# Fitting a nanobody to a greasy and charged site on HrsA

This site on the heat-responsive suppressor HrsA, from Gammaproteobacteria, sets exposed hydrophobic side chains beside charged and polar ones. A binder must cover the former without stranding the latter away from water and partners. Structures and binding effects here all come from computation, not experiment.

Target sequence: MFSKWFKKSSGEDRPSFQADHVITDPDSTTRDQALKFIAQQMHQAGYVGSADAFFSALAERETKDTTGFKDQIATPHAKSRQVKHAGIWVVHFANEIPWETMDERPVKTAVAFAIPLKGGEEAMAPLIAISRANMKQAFRDVLNHGDKETITAAIEDVTGGRA

Starting nanobody: QVKLEESGGGLVQAGRSLRLSCAASEHISNYMSMGWFRQAPGKERESVAVISWNGGSTSYADSVKGRFTISRDNAKKTLYLQMNSLKPEDTAVYYCAALFLPDLPPDSWGQGTQVTVSS

Predicted structure:
Amino acid sequence: MFSKWFKKSSGEDRPSFQADHVITDPDSTTRDQALKFIAQQMHQAGYVGSADAFFSALAERETKDTTGFKDQIATPHAKSRQVKHAGIWVVHFANEIPWETMDERPVKTAVAFAIPLKGGEEAMAPLIAISRANMKQAFRDVLNHGDKETITAAIEDVTGGRA
Amino acid sequence: QVKLEESGGGLVQAGRSLRLSCAASEHISNYMSMGWFRQAPGKERESVAVISWNGGSTSYADSVKGRFTISRDNAKKTLYLQMNSLKPEDTAVYYCAALFLPDLPPDSWGQGTQVTVSS
């Protein structure tokens, strides 16, 4: 019985992912700049209440253990009271970002998650599905090299269109 | 999905110790956070302890802090829970879980192992 972990979310009125969440960061050269850019974009889209507070949550999460993964991908994320709607962004960085990673390569793509404190199963399922898909090289290749349309289709496929 | 198998449960007197083990079937578990959860009769399943993929970060429920220690051995694909100073309130089915991200719900669960603490 996992009902406590999957508290039913009422009033979900915004998708966790959509095509305009696939964006390019033209300027960041450091991890903290990248995290700030992510928080600002999520705030501008109405997914988090304060860009500065959510940036701080992302940075604090990094201090626990790195979100740098492999194949130049990072999964920056935070569970925070600032999150109004569960959100997923794919961010391509124009510059390689220094980031502690499993394969010691710098990061060029972030798959970023805004996680609400109390999300129901429906709200969390797309985030879990994308995290699972990210364990496959074929999916990471799409994230790194795909255009907005291709990445959107791949995410819709792995989430069953529920994102 | 990663197959997870718990062992080490049993009946024990209050104040004594048990060590739970969880074997993971797949090497991919070494890239995942892992945790112990428990469910007492008539109660919701609750988080007990979670450990990051490289062991660098741990978290504990307040009710077990200072008594329980989570650890992992990635070479053996095994997760452990050392349970000291056991109390009757610790009686539950204990589940091993694997998580792709520690802030998301678990992706995979074991079948559970019963721990019964007698007074």
């Amino acid at each position: 019985m996992f009902s406590k972990w999957f508290k039913k979310s009422s009033g979900e009125d915004r998708p966790s992912f959509q095509a305009d969440h696939v964006i390019t960061d033209p300027d960041s050269t450091t991890r903290d700049q990248a995290l700030k850019f992510i928080a600002q974009q999520m705030h501008q889209a109405g997914y988090v209440g304060s860009a500065d507070a959510f940036f701080s949550a992302l940075a604090e999460r990094e201090t626990k253990d790195t979100t740098g993964f492999k194949d130049q991908i990072a999964t920056p994320h935070a569970k925070s009271r600032q999150v109004k709607h569960a959100g997923i962004w794919v961010v391509h960085f124009a510059n390689e970002i220094p980031w502690e990673t499993m394969d010691e390569r710098p990061v060029k793509t972030a798959v970023a998650f805004a996680i609400p404190l109390k999300g129901g199963e429906e709200a969390m399922a797309p985030l879990i599905a994308i995290s699972r898909a990210n364990m496959k090289q074929a999916f990471r290749d799409v994230l790194n090299h795909g255009d907005k349309e291709t990445i959107t289709a791949a995410i819709e496929d792995v989430t069953g269109g529920r994102a | 999905q990663v197959k997870l198998e718990e062992s080490g449960g049993g009946l024990v007197q209050a104040g004594r110790s048990l060590r739970l083990s969880c074997a993971a079937s797949e090497h991919i578990s070494n890239y995942m956070s892992m945790g112990w959860f428990r469910q007492a009769p008539g109660k919701e399943r609750e988080s007990v302890a979670v450990i990051s993929w490289n062991g660098g970060s741990t978290s504990y429920a307040d009710s077990v802090k200072g008594r329980f220690t989570i650890s992992r051995d990635n070479a053996k694909k095994t997760l452990y829970l050392q349970m000291n100073s056991l109390k009757p309130e610790d009686t539950a089915v204990y589940y091993c879980a694997a998580l792709f991200l520690p802030d998301l719900p678990p992706d995979s669960w074991g079948q559970g192992t019963q721990v019964t603490v007698s007074s």

Numbering is sequential along each chain rather than by an antibody scheme. Each round makes replacements in the incumbent, the best nanobody so far.

## CDR3 and the flanking loops

Round 1 combines Y31->T, L101->T and P106->Y. Y31 rests on target M102 and L101 on target H77 and F113, while P106 has no regular partner. The variant is predicted to bind far worse and is dropped. It cannot be placed reliably, so lost hydrophobic cover is only a guess at the cause.

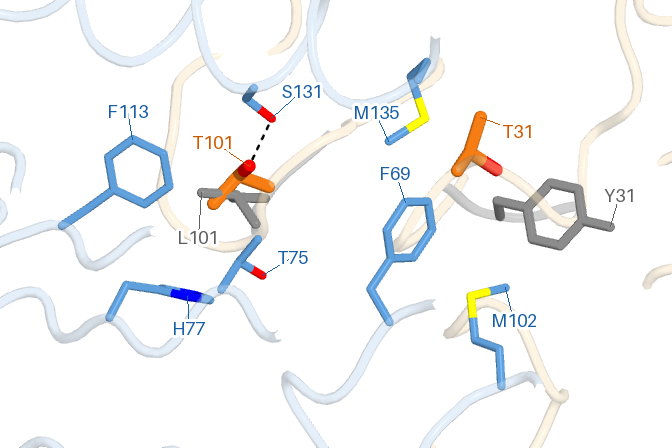
L101->T and Y31->T near target H77, F113 and M102, with old side chains gray, new ones orange and target residues blue. Each close-up shows one of several predicted models, with close polar atoms joined by dashes; the description keeps to bonds found in a majority of the models.

Round 2 tries I28->Y and S57->Q, at residues lying against target M135 and K64 respectively. Predicted binding hardly moves, and the incumbent stays. Both contacts survive, and Q57 reaches target D65 as binder S52 leaves it, perhaps an even trade.

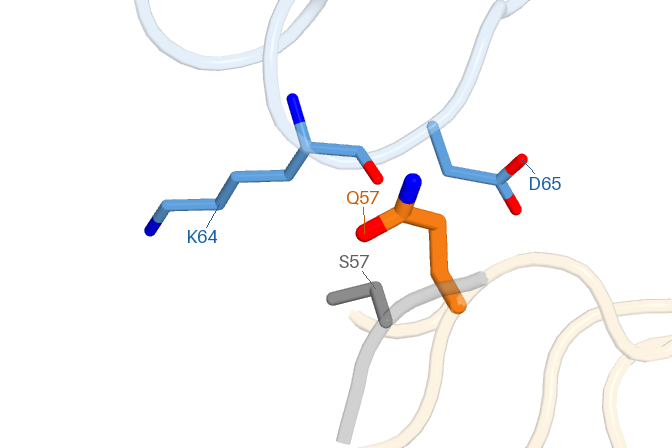
S57->Q beside target K64 and D65.

Round 3 pairs D103->Y with P106->V. D103 forms a salt bridge to target R61 and touches H77 and K79; P106 lacks a steady contact. This is expected to reduce affinity and is not kept. The pose shifts, Y103 lies against target R61 and K64, and V106 finds no partner. The missing charge pair is a likely cost.

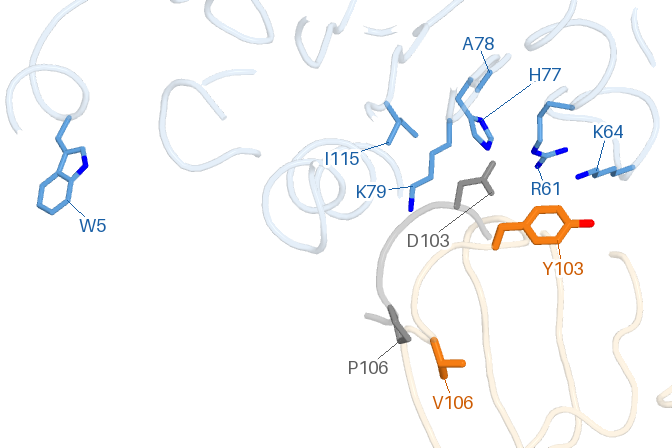
D103->Y and P106->V with target R61, K64, H77 and K79.

Round 4 takes D103->Y, again at the bridge to target R61, with P105->I, where proline meets target M124 and I128. By the model, this variant is far less likely to bind, and it is discarded. No dependable pose emerges. The steeper fall than in round 3 suggests that the proline's ring helps shape the loop.

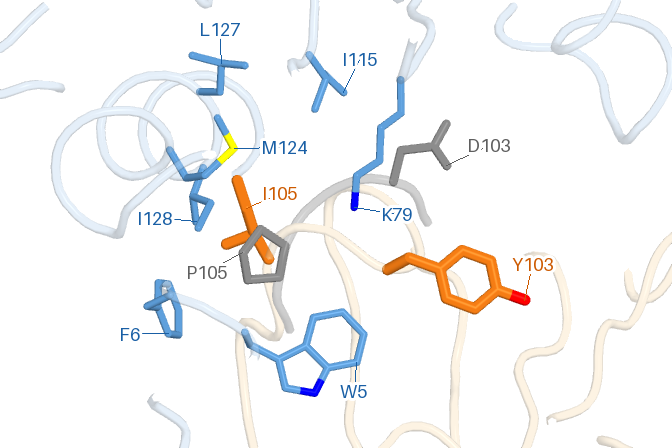
D103->Y and P105->I laid onto the earlier design's pose, near target K79, M124 and I128.

Round 5 makes S57->L and D107->I. S57 touches target K64, and D107 bridges to target R132. Predicted binding is worse, so the incumbent stands. L57 keeps its contact, but I107 only grazes target I128 and R132. New hydrogen bonds from binder S52 and N54 to target D65 apparently do not make up the loss.

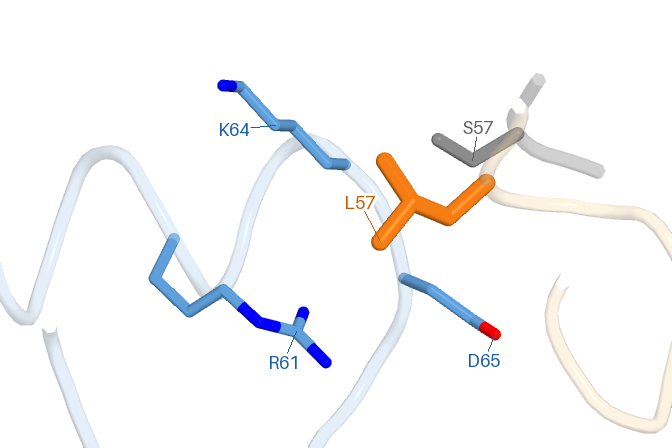
S57->L with target R61, K64 and D65.

## CDR2 and the target loops

Round 6 brings W53->Y and G56->A. W53 lies on target M102, and G56 brushes target K64. Expected affinity is about the same, and neither replacement is adopted. Y53 still covers the methionine while A56 has no steady partner, so a smaller aromatic ring seems sufficient.

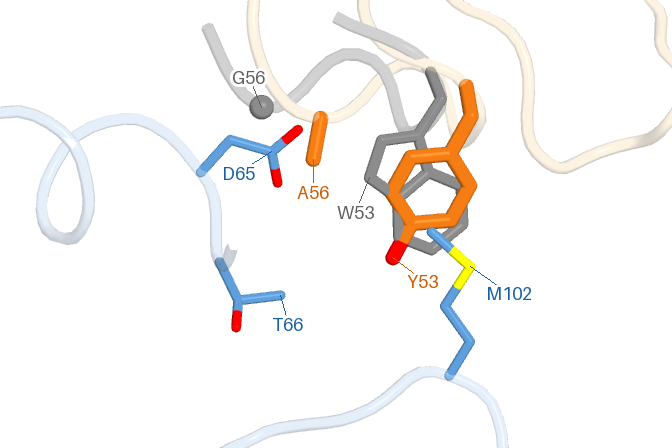
W53->Y and G56->A near target D65, T66 and M102.

## The helical patch and its polar rim

Round 7 combines S52->G, L104->F and D107->N. S52 touches target D65, L104 sits on target I115, L127 and I128, and D107 pairs with target R132. The model finds binding about as likely as before, leaving the incumbent in place. In a shifted pose, F104 also reaches target F113, M124 and S131, while G52 and N107 make only glancing contacts. Wider packing may offset the lost salt bridge.

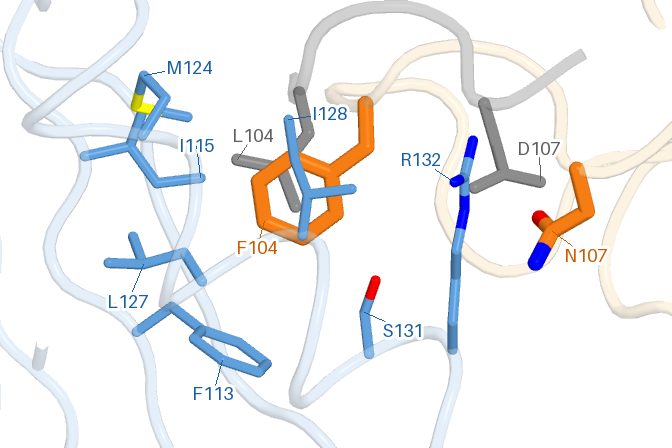
L104->F and D107->N among target F113, M124, L127, I128 and R132.

Round 8 tries L104->M and P105->W, where the old pair covers target I115, M124, L127 and I128. The variant is predicted to bind worse and is set aside. The pose moves, and M104 holds the patch, but W105 has no steady contact. As in round 4, proline seems a better fit than a bulkier residue.

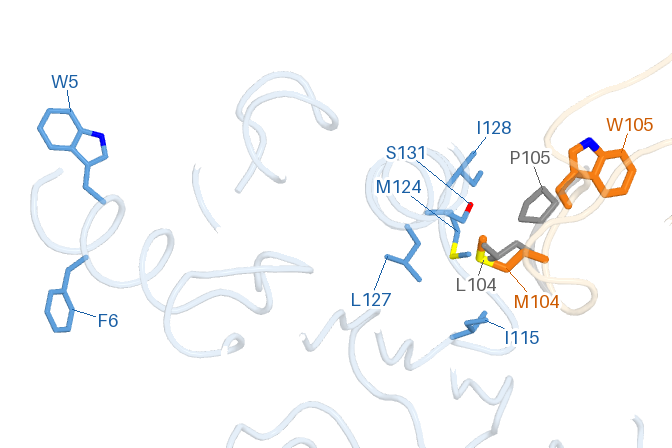
L104->M and P105->W by target I115, M124, L127 and I128.

Round 9 makes S57->N, next to target K64, and D103->L, at the bridge to target R61. Expected affinity falls, and the incumbent remains. N57 hydrogen-bonds to target D65, and L103 touches target H77, A78 and K79. Leucine cannot answer the arginine's charge, which probably matters more.

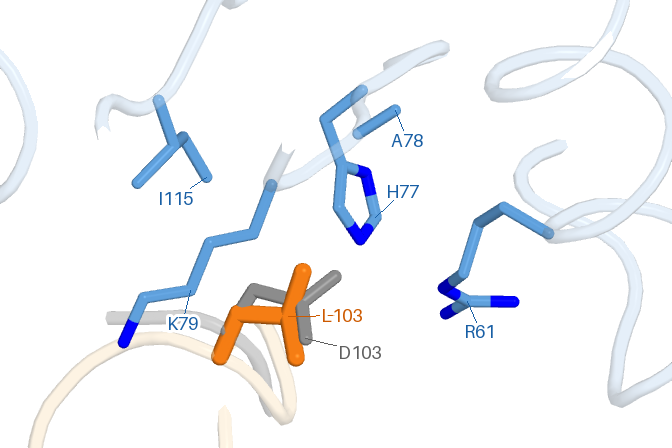
D103->L with target R61, H77, A78 and K79.

Round 10 joins S57->L, D103->G and L104->K, whose original partners include target K64, R61 and L127 respectively. Predicted binding is far worse, and the variant goes no further. The model cannot settle on a complex. Removing the acid while bringing a positive charge to a greasy patch plausibly compounds the damage.

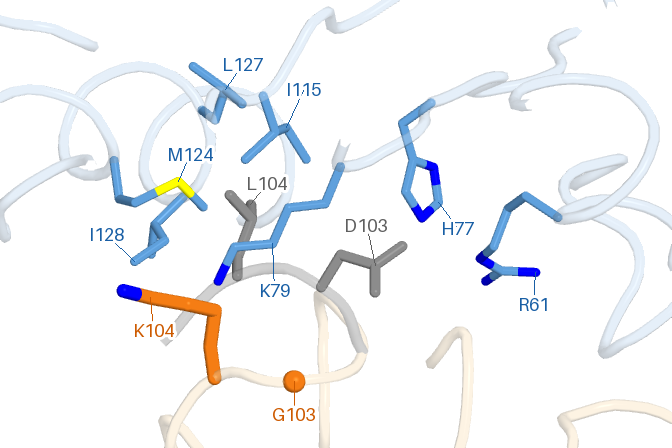
L104->K and D103->G near target R61, H77, L127 and I128.

## Where CDR1 meets CDR3

Round 11 introduces S33->Y and F100->I. S33 has no regular contact, and F100 lies against target S131, R132 and M135. This variant is predicted to bind better and becomes the incumbent. I100 keeps those partners, while Y33 hydrogen-bonds to target R61 and D65, probably spanning a gap too wide for serine. The pose also shifts: binder N30 bonds to target K70, and binder Y31 moves from target M102 to M135. Neither replacement can be credited alone.

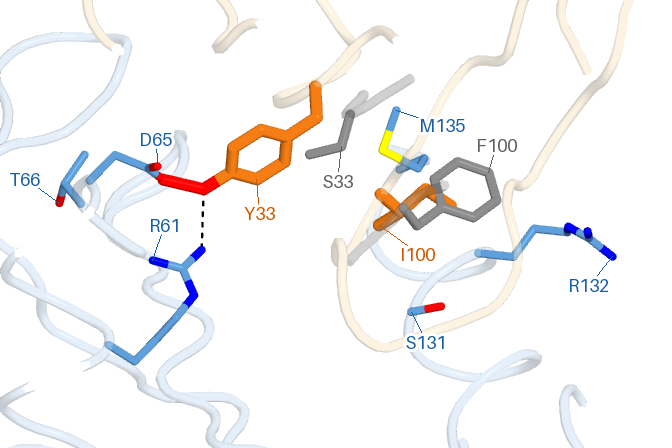
F100->I and S33->Y with target R61, D65, S131, R132 and M135.

Round 12 makes M32->R and L101->Q. M32 now touches target F69 and M102, and L101 touches target H77, F113 and S131. The pair is expected to enhance affinity and is carried forward. R32 bridges to target D65 and E100 while still lying on M102, and Q101 hydrogen-bonds to target R61, T75 and S131. Binder Y33 gives up target R61, while binder D103 bridges to it and bonds to target H77. Likely, polar target groups once faced by hydrocarbon now have partners.

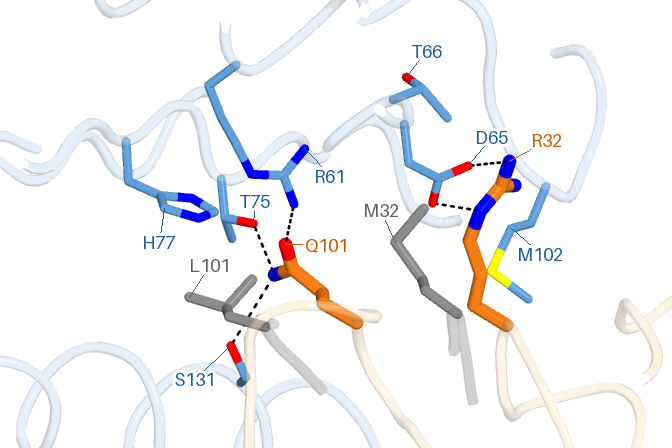
L101->Q and M32->R among target R61, D65, T75, M102 and S131.

Round 13 tries I100->M and L104->F. I100 meets target S131, R132 and M135, and L104 meets target L127 and I128. Binding becomes less likely, by the model, and the incumbent holds. M100 keeps the same partners and F104 adds target M124 and S131, but binder Q101 loses its bond to that serine. Phenylalanine, part of a neutral change in round 7, may crowd the newly installed glutamine.

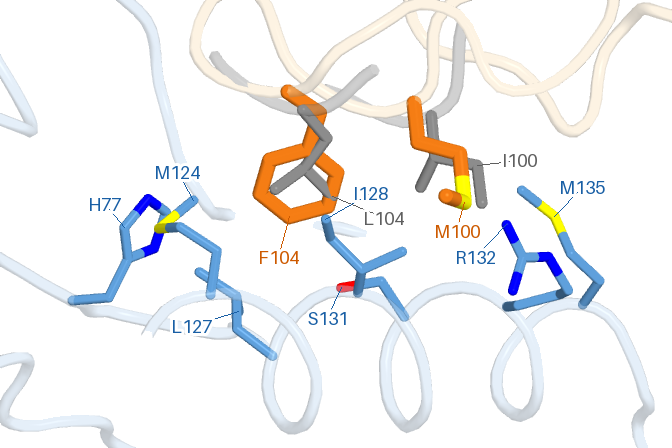
L104->F and I100->M against target M124, L127, I128, S131 and M135.

Round 14 combines N30->D, W53->F and L99->I. N30 hydrogen-bonds to target K70, W53 covers target M102 and bonds to its backbone, and L99 has no steady partner. Predicted binding is better, and this is the new incumbent. D30 forms a salt bridge with the lysine, F53 keeps the packing without the backbone bond, and I99 still lacks a partner. The charge pair is the likeliest gain, though it is not isolated.

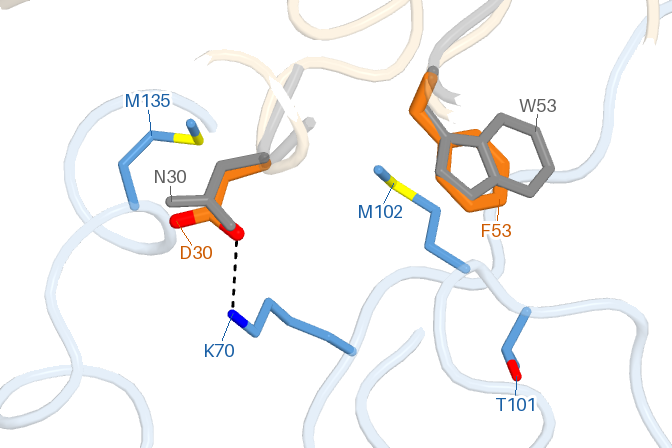
N30->D and W53->F with target K70 and M102.

Round 15 makes R32->N, Y33->N and Q101->E. R32 bridges to target D65 and touches M102, Y33 bonds to that same aspartate, and Q101 bonds to target R61, T75 and S131. This is expected to reduce affinity greatly and is rejected. Both asparagines, presumably too short, merely skim target D65. E101 bridges to target R61 and bonds to H77, but loses T75 and S131.

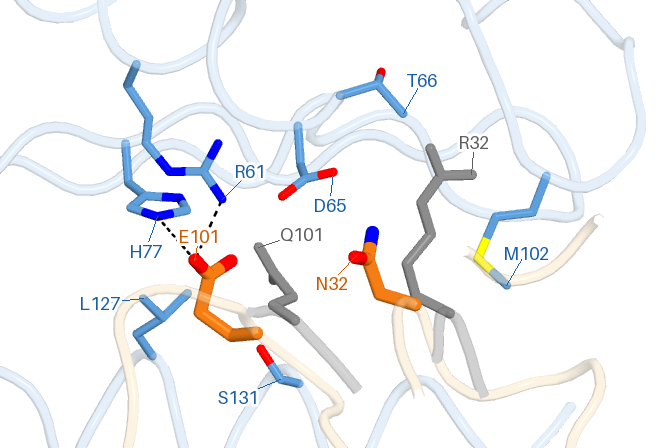
Q101->E and R32->N near target R61, D65, H77 and S131.

## The whole interface

The best design comes from round 14 and carries N30->D, M32->R, S33->Y, W53->F, L99->I, F100->I and L101->Q. It is predicted to bind far better than the starting nanobody, with a confidently modelled interface.

Final sequence: QVKLEESGGGLVQAGRSLRLSCAASEHISDYRYMGWFRQAPGKERESVAVISFNGGSTSYADSVKGRFTISRDNAKKTLYLQMNSLKPEDTAVYYCAAIIQPDLPPDSWGQGTQVTVSS

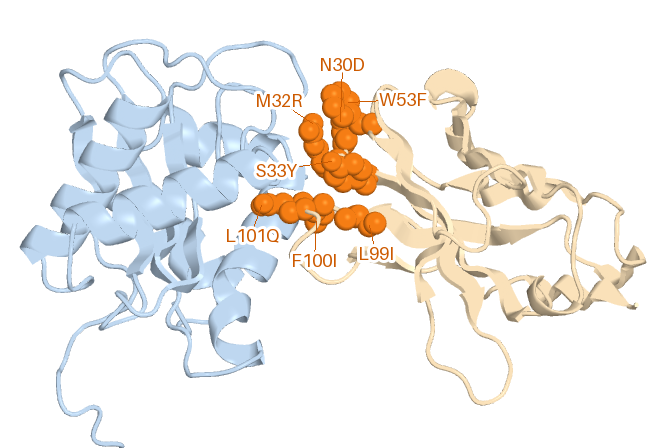
The final complex, with target pale blue, binder pale orange and side chains that differ from the start as orange spheres.

The predictions favor moderate hydrophobic cover on the target helix: binder I100 at target M135, and binder L104 and P105 around target L127 and I128. Aromatic rings at binder 31 and 53 suit target M135 and M102.

Elsewhere they favor matched polar partners. Binder acids at 30, 103 and 107 meet target K70, R61 and R132. The long side chains of binder R32 and Y33 reach target D65, and binder Q101 links target R61, T75 and S131.

On the nanobody, they argue against removing the acid at 103, enlarging P105, putting lysine at 104, or shortening residues 32 and 33. Each was tested alongside other replacements, so these cautions remain inferences.